The target is an NAD(P)-binding protein from Agaricales.

Target sequence: MKYYSHEDFVREQTTPMAPVVTADLSGKTVIVTGANTGIGLEASKHFARMNPGRLVIVCRNETKGQVAATEIKNETNFDCVELWIMDQGDFSSIKAFADRAEKELSRIDYLVENAAIYNAGKYILTTNGWEQELQVNHLGPTLLSFLLLPKMITTAKTHNTHPRLVSVSSNVHYWASIEKELIDAPNPLEICSSKEYCTPSVMEKRYQSTKLLNLLAVRALHARLPQTFPTITIVAVNPGLCDSPLYRSIPEESKNYWADRMKLAYTSEEGSRQVIYGALGGADTEEEEQSMRGGYISLSELREVSDWILSEDGSRAEDKFWNETVKVLGEVDDRVHKVVSGYLRG

Starting minibinder sequence: MTAEEVLELVDGNTFSEEVKELLELFEEKKDKAEKGEDSDEETDKIRERFFQLFFFAFEALQHLGDDDDDDDDDDDAKKIVSILNALEAFLDR

Modelled complex:
């Protein structure tokens, strides 16, 4: 897409959201991150209504997670929802989650990576020393994807199925790019995280940059997954602009001015239907399943990513950031190197 | 609200650099108009950059509630909304 205009955004946000796709999930295992509120919670309710073998909802806060689990149970009558705690801003937490999944889950059919944060331009480091939006929105989810990938591929082989990894991205990716100097730099992730690089101008745009990294990671992993069975499908989804705390913060004197703009937001339930489409949509034939792989989904359709992603610089960035992410995460957990060598091409 | 008042509002907060760039572009538009020159290109740039900023902020604010400290999140949202309101009112003049 050469240009993603204001008019394109408004047209998309005023399109009625299609009904949620459904499937029989009996015997299947679903994992949803960021599941205590919003899109992740509503997606978890949709999965719960499909009678999964196991539904694992994931968040960092136990109290909020228990409220969400109770809400799912009460609204769907699915009594068997499991709450597992994981902090994407803590690599040790992600490793412990993956260890538990290896021990306790016999299969993983759907992994929904929905957790994300926005720091409002603030520069904050995690306990691992990484800039927090970069870790939570990119490095953490990618580590989890690597550590769960063997079980997802084994699930495909053992059960003759097409597991899916769903990465929640955004249409704000159309407004993001990576400069040539960062692509060409040694250790671009460390630079991207450094205080010197993270000027106010950089941090103002960090959220959209991480949503671009989600797409680059989806495309890079797709390119390296086995092209024939057994394999998995990785997709990116755009849930659209959905309900937010912003509406509580609008001053009373401005509410009429913002009323038509507030109508542009989908509900969290409506946005969650795109997450479900990423997990379950386009699956009626082998040809449809193949077309979904590595794709970007918006409004229940495969859509073209930005022209920057498709450019020479975008292709170089995709490969560069993949290689550096593998290097960084391999130092965090050596299983990353084993997964790359044992399950992925080149 | 004046350009100076918008800059005071954004000082020390997120979007200060985007606001500064938008205000510079607005001055370029004003200068061309005072010289009797066509300023339609500047007008289109201002409109597009403001709407990108606006919808980016709306979408990103969805994720402020993922932290355990809800009070800081409410303050950040109020600041961002105030900045967008003031900037749009200024640019419409």
């Amino acid at each position: 897409m050469k240009y993603y205009s204001h008019e394109d955004f408004v047209r998309e946000q005023t399109t009625p959201m299609a009904p949620v796709v459904t499937a029989d999930l009996s015997g299947k295992t679903v994992i949803v991150t960021g599941a205590n509120t919003g899109i992740g919670l509503e997606a978890s309710k949709h999965f719960a209504r499909m009678n999964p073998g196991r539904l694992v909802i994931v968040c960092r806060n136990e109290t909020k997670g228990q409220v969400a689990a109770t809400e799912i149970k009460n609204e769907t009558n699915f009594d068997c929802v499991e709450l597992w705690i994981m902090d994407q801003g803590d690599f040790s937490s992600i490793k412990a989650f993956a260890d538990r999944a290896e021990k306790e889950l016999s299969r993983i059919d759907y992994l929904v990576e929905n957790a994300a944060i926005y720091n409002a331009g603030k520069y904050i480091l995690t306990t691992n020393g990484w800039e927090q939006e970069l870790q939570v929105n990119h490095l953490g989810p990618t580590l989890l994807s690597f550590l769960l990938l063997p079980k997802m591929i084994t699930t495909a082989k053992t059960h003759n199925t097409h597991p899916r990894l769903v990465s929640v991205s955004s249409n704000v990716h159309y407004w993001a790019s990576i400069e040539k100097e960062l692509i060409d730099a040694p250790n671009p992730l460390e630079i991207c995280s450094s205080k010197e690089y993270c000027t106010p101008s950089v941090m103002e745009k960090r959220y959209q940059s991480t949503k671009l990294l989600n797409l680059l990671a989806v495309r890079a992993l797709h390119a390296r997954l086995p092209q024939t069975f057994p394999t998995i499908t990785i997709v990116a989804v755009n849930p659209g602009l959905c309900d937010s705390p912003l509406y509580r913060s609008i001053p009373e004197e401005s509410k009429n001015y913002w009323a038509d703009r507030m109508k542009l937001a989908y509900t969290s339930e409506e946005g969650s239907r795109q997450v479900i489409y990423g997990a379950l949509g386009g699956a009626d034939t082998e040809e449809e399943e193949q077309s979904m792989r590595g794709g970007y989904i918006s409004l229940s359709e495969l859509r073209e990513v930005s022209d920057w992603i498709l450019s020479e610089d975008g292709s170089r960035a995709e490969d560069k950031f993949w290689n550096e992410t593998v290097k960084v995460l391999g130092e965090v957990d050596d299983r990353v190197h084993k997964v790359v060598s044992g399950y992925l091409r080149g | 609200m004046t350009a100076e008042e918008v800059l005071e509002l954004v000082d020390g907060n997120t979007f200060s650099e985007e606001v500064k760039e938008l205000l510079e572009l607005f001055e370029e538009k004003k200068d061309k108009a005072e010289k009797g020159e066509d300023s339609d290109e500047e007008t289109d740039k201002i409109r597009e950059r403001f709407f990108q900023l606006f919808f980016f902020a709306f979408e990103a604010l969805q994720h402020l509630g993922d932290d355990d400290d809800d009070d800081d999140d409410d303050d950040d949202a109020k600041k961002i909304v105030s900045i967008l309101n003031a900037l749009e009112a200024f640019l419409d003049r």

All structures and changes in binding described here are computed predictions, not measurements.

The first variant combined Phe58Leu, in the binder's third helix, with Asp67Asn, in the following loop, and was predicted to bind more tightly than the starting design. Phe58 had rested against the target's Leu241, Leu246, Tyr247 and Trp258. Leucine kept Leu241 and Trp258 and reached Met262, while the neighboring Phe55 and Phe56 gained nonpolar contacts, so a smaller side chain may have let the helix settle. Asn67 gave up a salt bridge to the target's Arg60. Neither change could be credited alone, and both were carried forward in the parent, the design on which later variants were built.

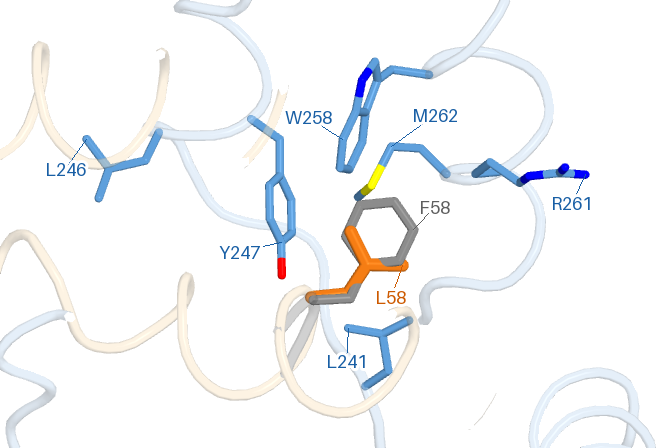
Phe58Leu beside the target's Leu241, Trp258 and Met262, with the old side chain gray, the new one orange and target residues blue. Each close-up shows one of several predicted models, with close polar atoms joined by dashes; a bond that most other predictions lack is treated as absent in the text.

Asp74Glu, in the fourth helix, left predicted binding essentially unchanged. Aspartate had only grazed the target's Ser249, and the longer glutamate merely brushed Ser249 and Leu246. The same charge at such a peripheral position apparently mattered little, and the parent stayed.

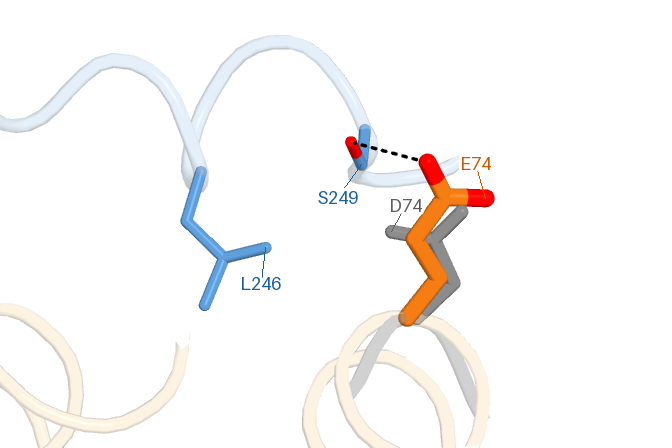
Asp74Glu near the target's Leu246 and Ser249.

Glu48Ile and Gln52Leu, both in the third helix, together underperformed the parent by a wide margin in silico. Glu48 had hydrogen-bonded to the target's Tyr3 and His6, and Gln52 had lain against its Trp175. The variant could not be placed reliably on the target, so its contacts were unknown. Isoleucine's side chain cannot form hydrogen bonds, which offered one plausible reason, but Leu52 may also have contributed.

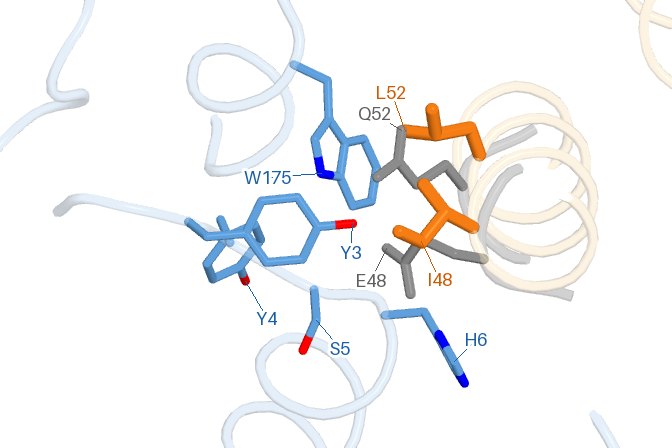
Glu48Ile and Gln52Leu, laid onto the parent's pose, near the target's Tyr3, His6 and Trp175.

The next variant paired Glu48Lys with Phe56Trp in the same helix and was predicted to bind far more weakly. Lysine still touched the target's Tyr3 but made none of glutamate's hydrogen bonds, and the binder's Arg47 and Phe55 lost contact with the target's His6. The bulkier Trp56 kept the target's Val172, Trp175 and Gln208 but exchanged Tyr207 for Glu204. Either disturbance could have been costly, and both changes were dropped.

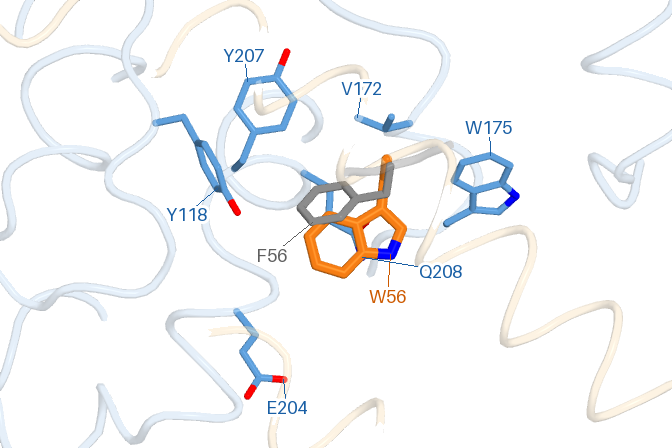
Phe56Trp among the target's Val172, Trp175, Glu204, Tyr207 and Gln208.

With Asn85Tyr alone, in the fourth helix, the design outperformed the parent in silico. Asparagine had hydrogen-bonded to the target's Ser254 and Trp258 and touched Tyr257. Tyrosine gave up those bonds and lay against Ser254 and Tyr257. A broad ring probably suited this surface better than a small amide, whose hydrogen bonds may have done little more than replace those to water. This variant became the parent.

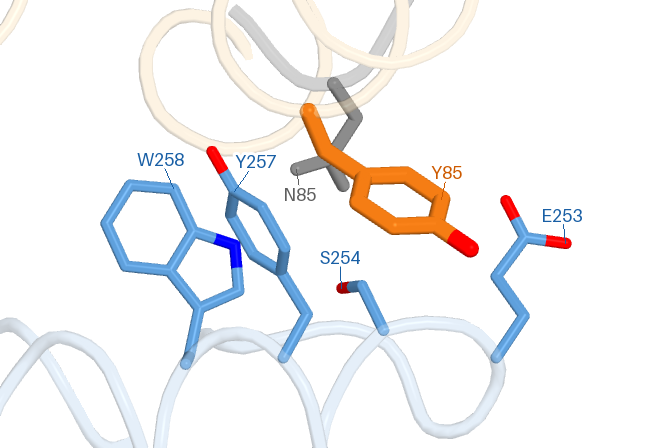
Asn85Tyr beside the target's Ser254, Tyr257 and Trp258.

Ser16Lys, in the second helix, together with Tyr85Gln weakened predicted binding. Residue 16 kept its hydrogen bond to the target's Glu204, which ran through the backbone. Gln85 formed a hydrogen bond to the target's Ser254 and still touched Tyr257, but the binder's Phe54 lost contact with that tyrosine. The result agreed with a preference for a ring over an amide at 85, although Lys16 could not be ruled out as a cause.

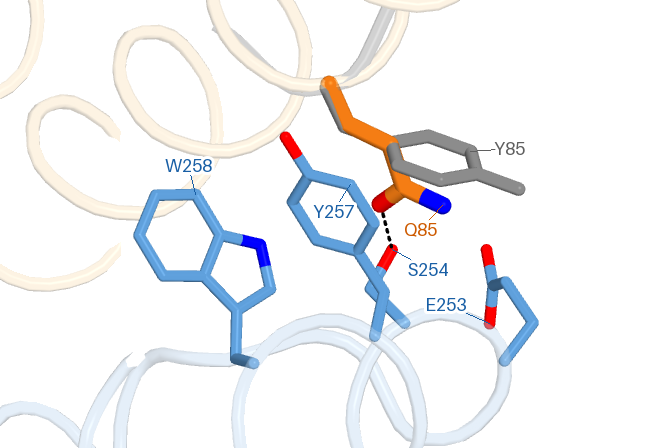
Tyr85Gln beside the target's Ser254 and Tyr257.

A variant carrying Phe55Trp in the third helix and Glu88Leu in the fourth fell far below the parent in silico. Phe55 had nestled among the target's His6, Phe9, Val10, Trp175 and Leu264. Tryptophan lost Val10, reached Leu241 and hydrogen-bonded to His6, while the binder's Glu48 lost a hydrogen bond to that histidine. Leu88 stayed against the target's Tyr257 but lacked glutamate's hydrogen bond to it and its salt bridge to Arg261. Crowding at 55, the missing charge at 88, or both might have been responsible.

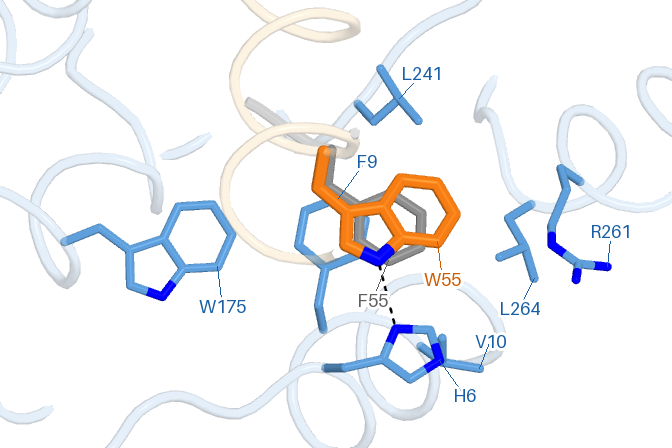
Phe55Trp among the target's His6, Phe9, Val10, Trp175 and Leu264.

Glu59Val and Ser82Val, in the third and fourth helices, were together predicted to bind about as well as the parent. Val59 retained glutamate's contacts with the target's Phe9, Val172 and Leu241 but lost the hydrogen bond to Ser170. Val82 sat more firmly against the target's Pro251 than serine had. Either the bond to Ser170 was dispensable or small gains elsewhere offset its loss. The parent was retained.

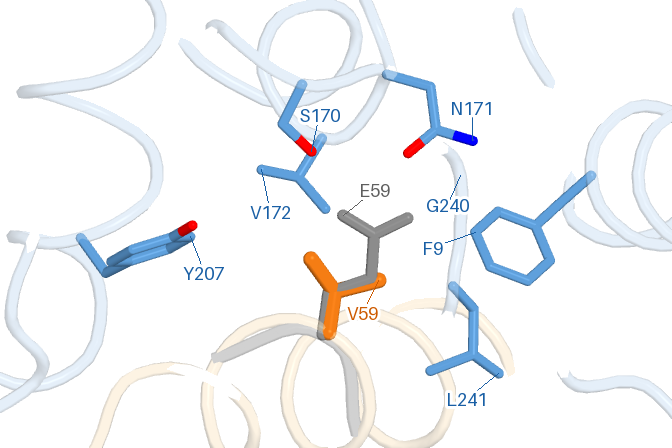
Glu59Val near the target's Phe9, Ser170, Val172 and Leu241.

Tried by itself, Glu59Asp made no clear difference in silico. The shorter acid kept the target's Ser170 and Val172 and added a hydrogen bond to Tyr207, but no longer reached Phe9 or Leu241. It seemed to be an even trade of nonpolar contact for polar, and it was not adopted.

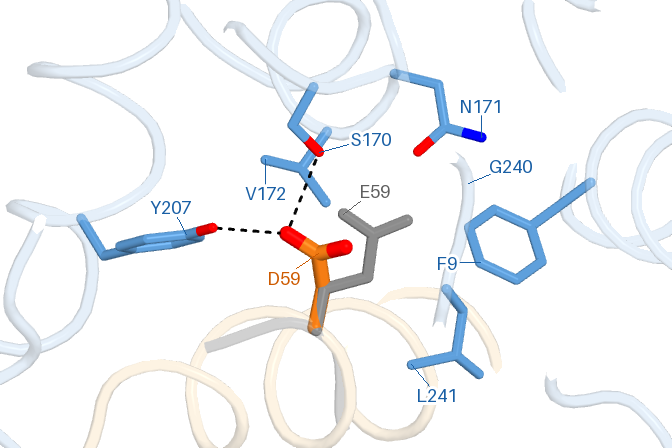
Glu59Asp near the target's Ser170, Val172 and Tyr207.

Combining Phe55Met with Ile80Val, in the fourth helix, gave much weaker predicted binding. Methionine held on to the target's Phe9 and Trp175 but lost His6, Val10 and Leu264, and the binder's Glu48 again lost a hydrogen bond to His6. Valine, a carbon shorter than isoleucine, scarcely reached the target's Tyr118. Both changes thinned the hydrophobic contact, which probably explained the drop, though their shares could not be separated.

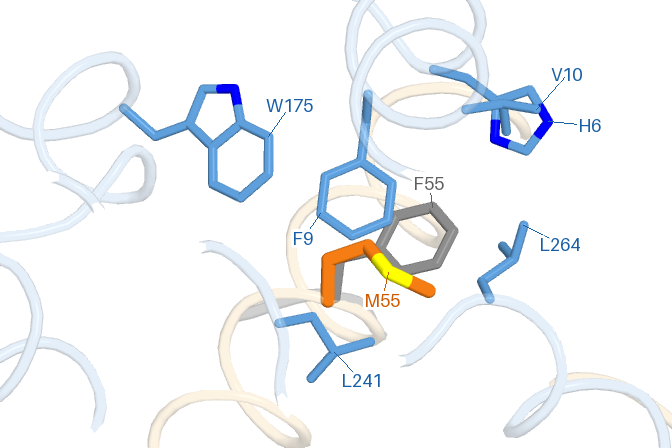
Phe55Met among the target's His6, Phe9, Val10, Trp175 and Leu264.

Asp74Glu returned alongside Val81Phe, also in the fourth helix, and the pair performed on a par with the parent in silico. This time Glu74 formed a salt bridge with the target's Arg248. Phe81 kept valine's contact with the target's Trp258 and extended to Tyr247 and Ile250, while the binder's Gln62 lost its hydrogen bond to the backbone of the target's Cys242. The added contacts brought no net benefit, and neither change was kept.

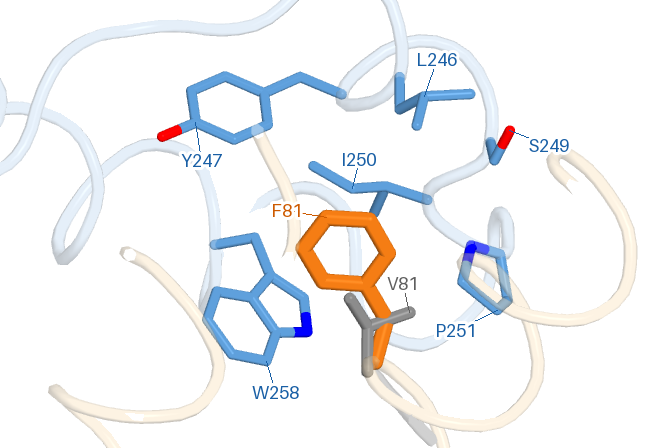
Val81Phe beside the target's Tyr247, Ile250 and Trp258.

When Glu59Asp was joined with Val81Phe, predicted binding again stayed level. Asp59 hydrogen-bonded to the target's Ser170 and Tyr207 while giving up Phe9 and Leu241, and Phe81 spread over its Tyr247, Ser249, Ile250 and Trp258. Because Asp59 had been neutral alone, this suggested that the ring at 81 was tolerated without adding much.

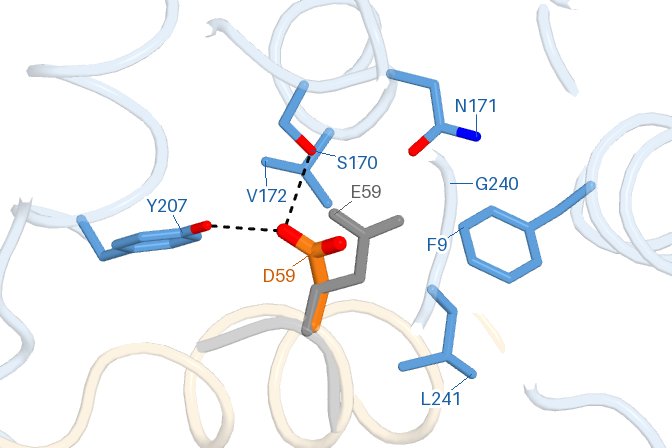
Glu59Asp, in the variant with Val81Phe, near the target's Ser170, Val172 and Tyr207.

Phe54Met, in the third helix, neither outperformed nor underperformed the parent in silico. Methionine lost the ring's contact with the target's Tyr257 but remained against Trp258 and Arg261. A flexible nonpolar side chain appeared to cover enough of this patch, and the parent kept its phenylalanine.

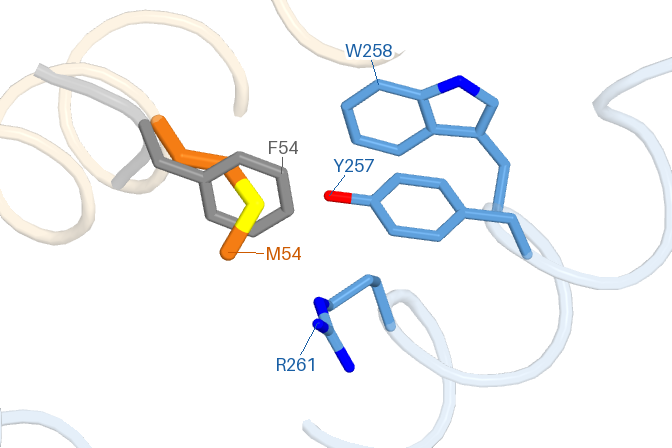
Phe54Met beside the target's Tyr257, Trp258 and Arg261.

The variant with Glu59Leu and Glu88Lys was predicted to bind far more weakly. Leu59 kept the target's Leu241 but shifted from Phe9, Ser170 and Val172 toward Tyr118 and Tyr207, and the binder's Phe55 lost the target's His6 and Val10. Lys88 lost the hydrogen bond to the target's Tyr257 and put a positive charge where an acid had paired with Arg261. Since valine had been tolerated at 59, the charge reversal was the likelier cause, although leucine's different shape might also have hurt.

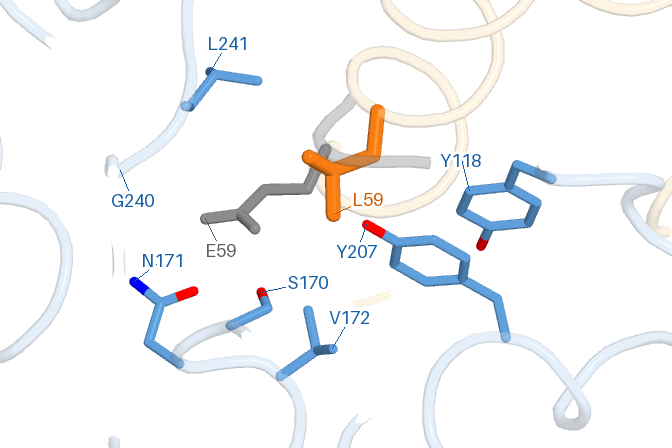
Glu59Leu near the target's Tyr118, Val172, Tyr207 and Leu241.

Phe56Trp was next combined with Leu64Trp, also in the third helix, and the variant underperformed in silico. Trp56 kept the target's Val172 and Gln208 but lost Glu204 and, as before, Tyr207. Trp64 added the target's Ala120 to leucine's contact with Tyr118, while the binder's Asp76 lost its own contact with Ala120. The large rings may have displaced existing contacts more than they supplied useful ones.

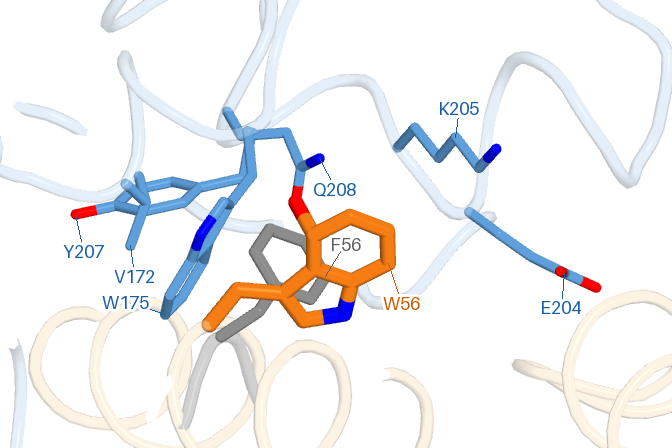
Phe56Trp near the target's Val172, Glu204, Tyr207 and Gln208.

Weaker binding was predicted for Arg47Ser with Leu58Met, both in the third helix. Arg47 had leaned on the target's His6, whereas the short serine made no lasting contact, and the binder's Glu48 now lay close to the target's like-charged Glu7. Met58 kept the target's Leu241 and Trp258 and added Met262 and a backbone hydrogen bond to Tyr247. The contacts therefore pointed toward the loss of arginine, though no variant isolated it.

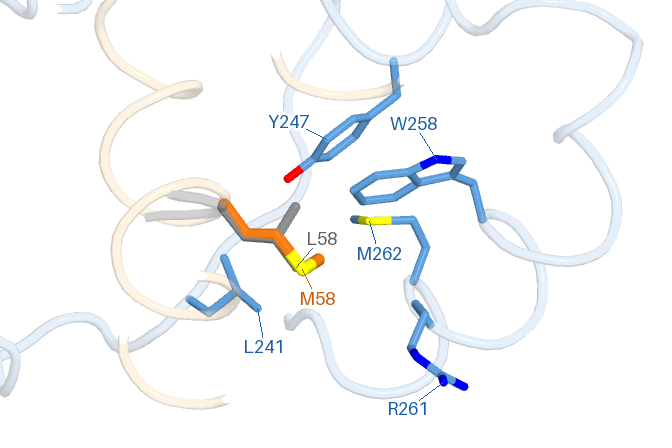
Leu58Met among the target's Leu241, Tyr247, Trp258 and Met262.

Lys78Phe and Glu88Trp, both in the fourth helix, together underperformed the parent in silico. Phe78 touched the target's Pro251 in place of Ser249. Trp88 lay against the target's Tyr257, but without the hydrogen bond to it or the salt bridge to Arg261. An extra ring apparently did not make up for the acid, although Phe78 may have shared the cost.

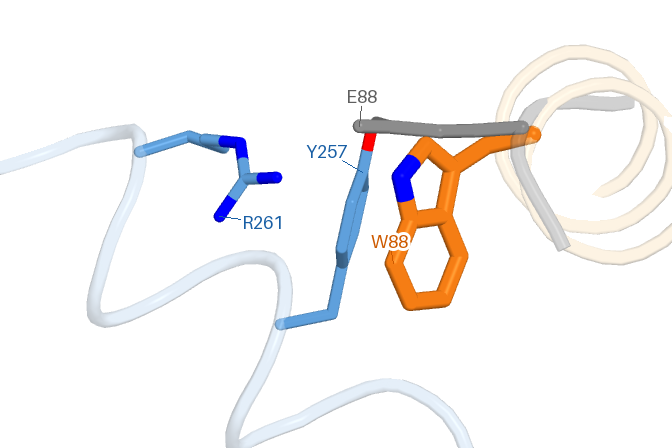
Glu88Trp beside the target's Tyr257 and Arg261.

The best design overall carried Phe58Leu, Asp67Asn and Asn85Tyr. It was predicted to bind more tightly than the starting design, and its interface was modelled with confidence.

Final minibinder sequence: MTAEEVLELVDGNTFSEEVKELLELFEEKKDKAEKGEDSDEETDKIRERFFQLFFFALEALQHLGDNDDDDDDDDDAKKIVSILYALEAFLDR

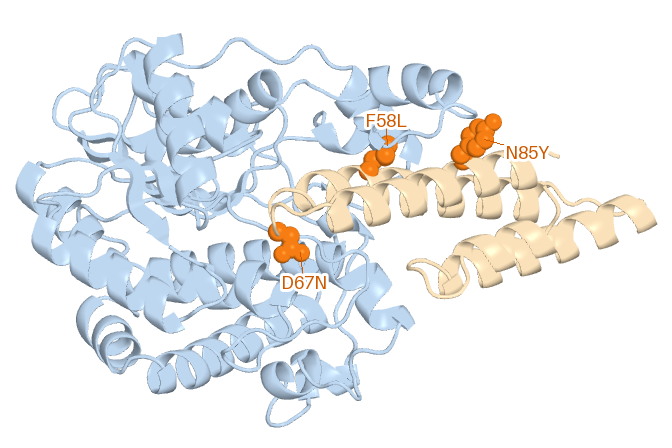
The final complex, with the target pale blue, the binder pale orange and the side chains that differ from the start as orange spheres.

The predictions favored a hydrophobic third helix with side chains sized to their sites. On the binder, that meant Phe55 against the target's His6, Phe9, Val10, Trp175 and Leu264, Phe56 against its Val172 and Tyr207, and Leu58 against its Leu241 and Trp258. The binder's Leu64 and Ile80 covered the target's Tyr118. The clearest single preference was for tyrosine at binder position 85, beside the target's Ser254 and Tyr257.

Around this core, the predictions favored keeping the binder's Arg47 and Glu48 at the target's His6, and an acid at 88 facing its Arg261. Every variant that replaced one of these did worse, though always alongside a second change. The binder's Asn67 could hydrogen-bond to the target's Asn119, but it too was never tested alone. There was latitude at binder positions 54 (phenylalanine or methionine), 59 (glutamate, aspartate or valine), 74 (either acid), 81 (valine or phenylalanine) and 82 (serine or valine). On the evidence of paired changes, the things to avoid were tryptophan at 55, 56 or 64, smaller side chains at 55 and 80, and nonpolar or positive replacements for the glutamates at 48 and 88.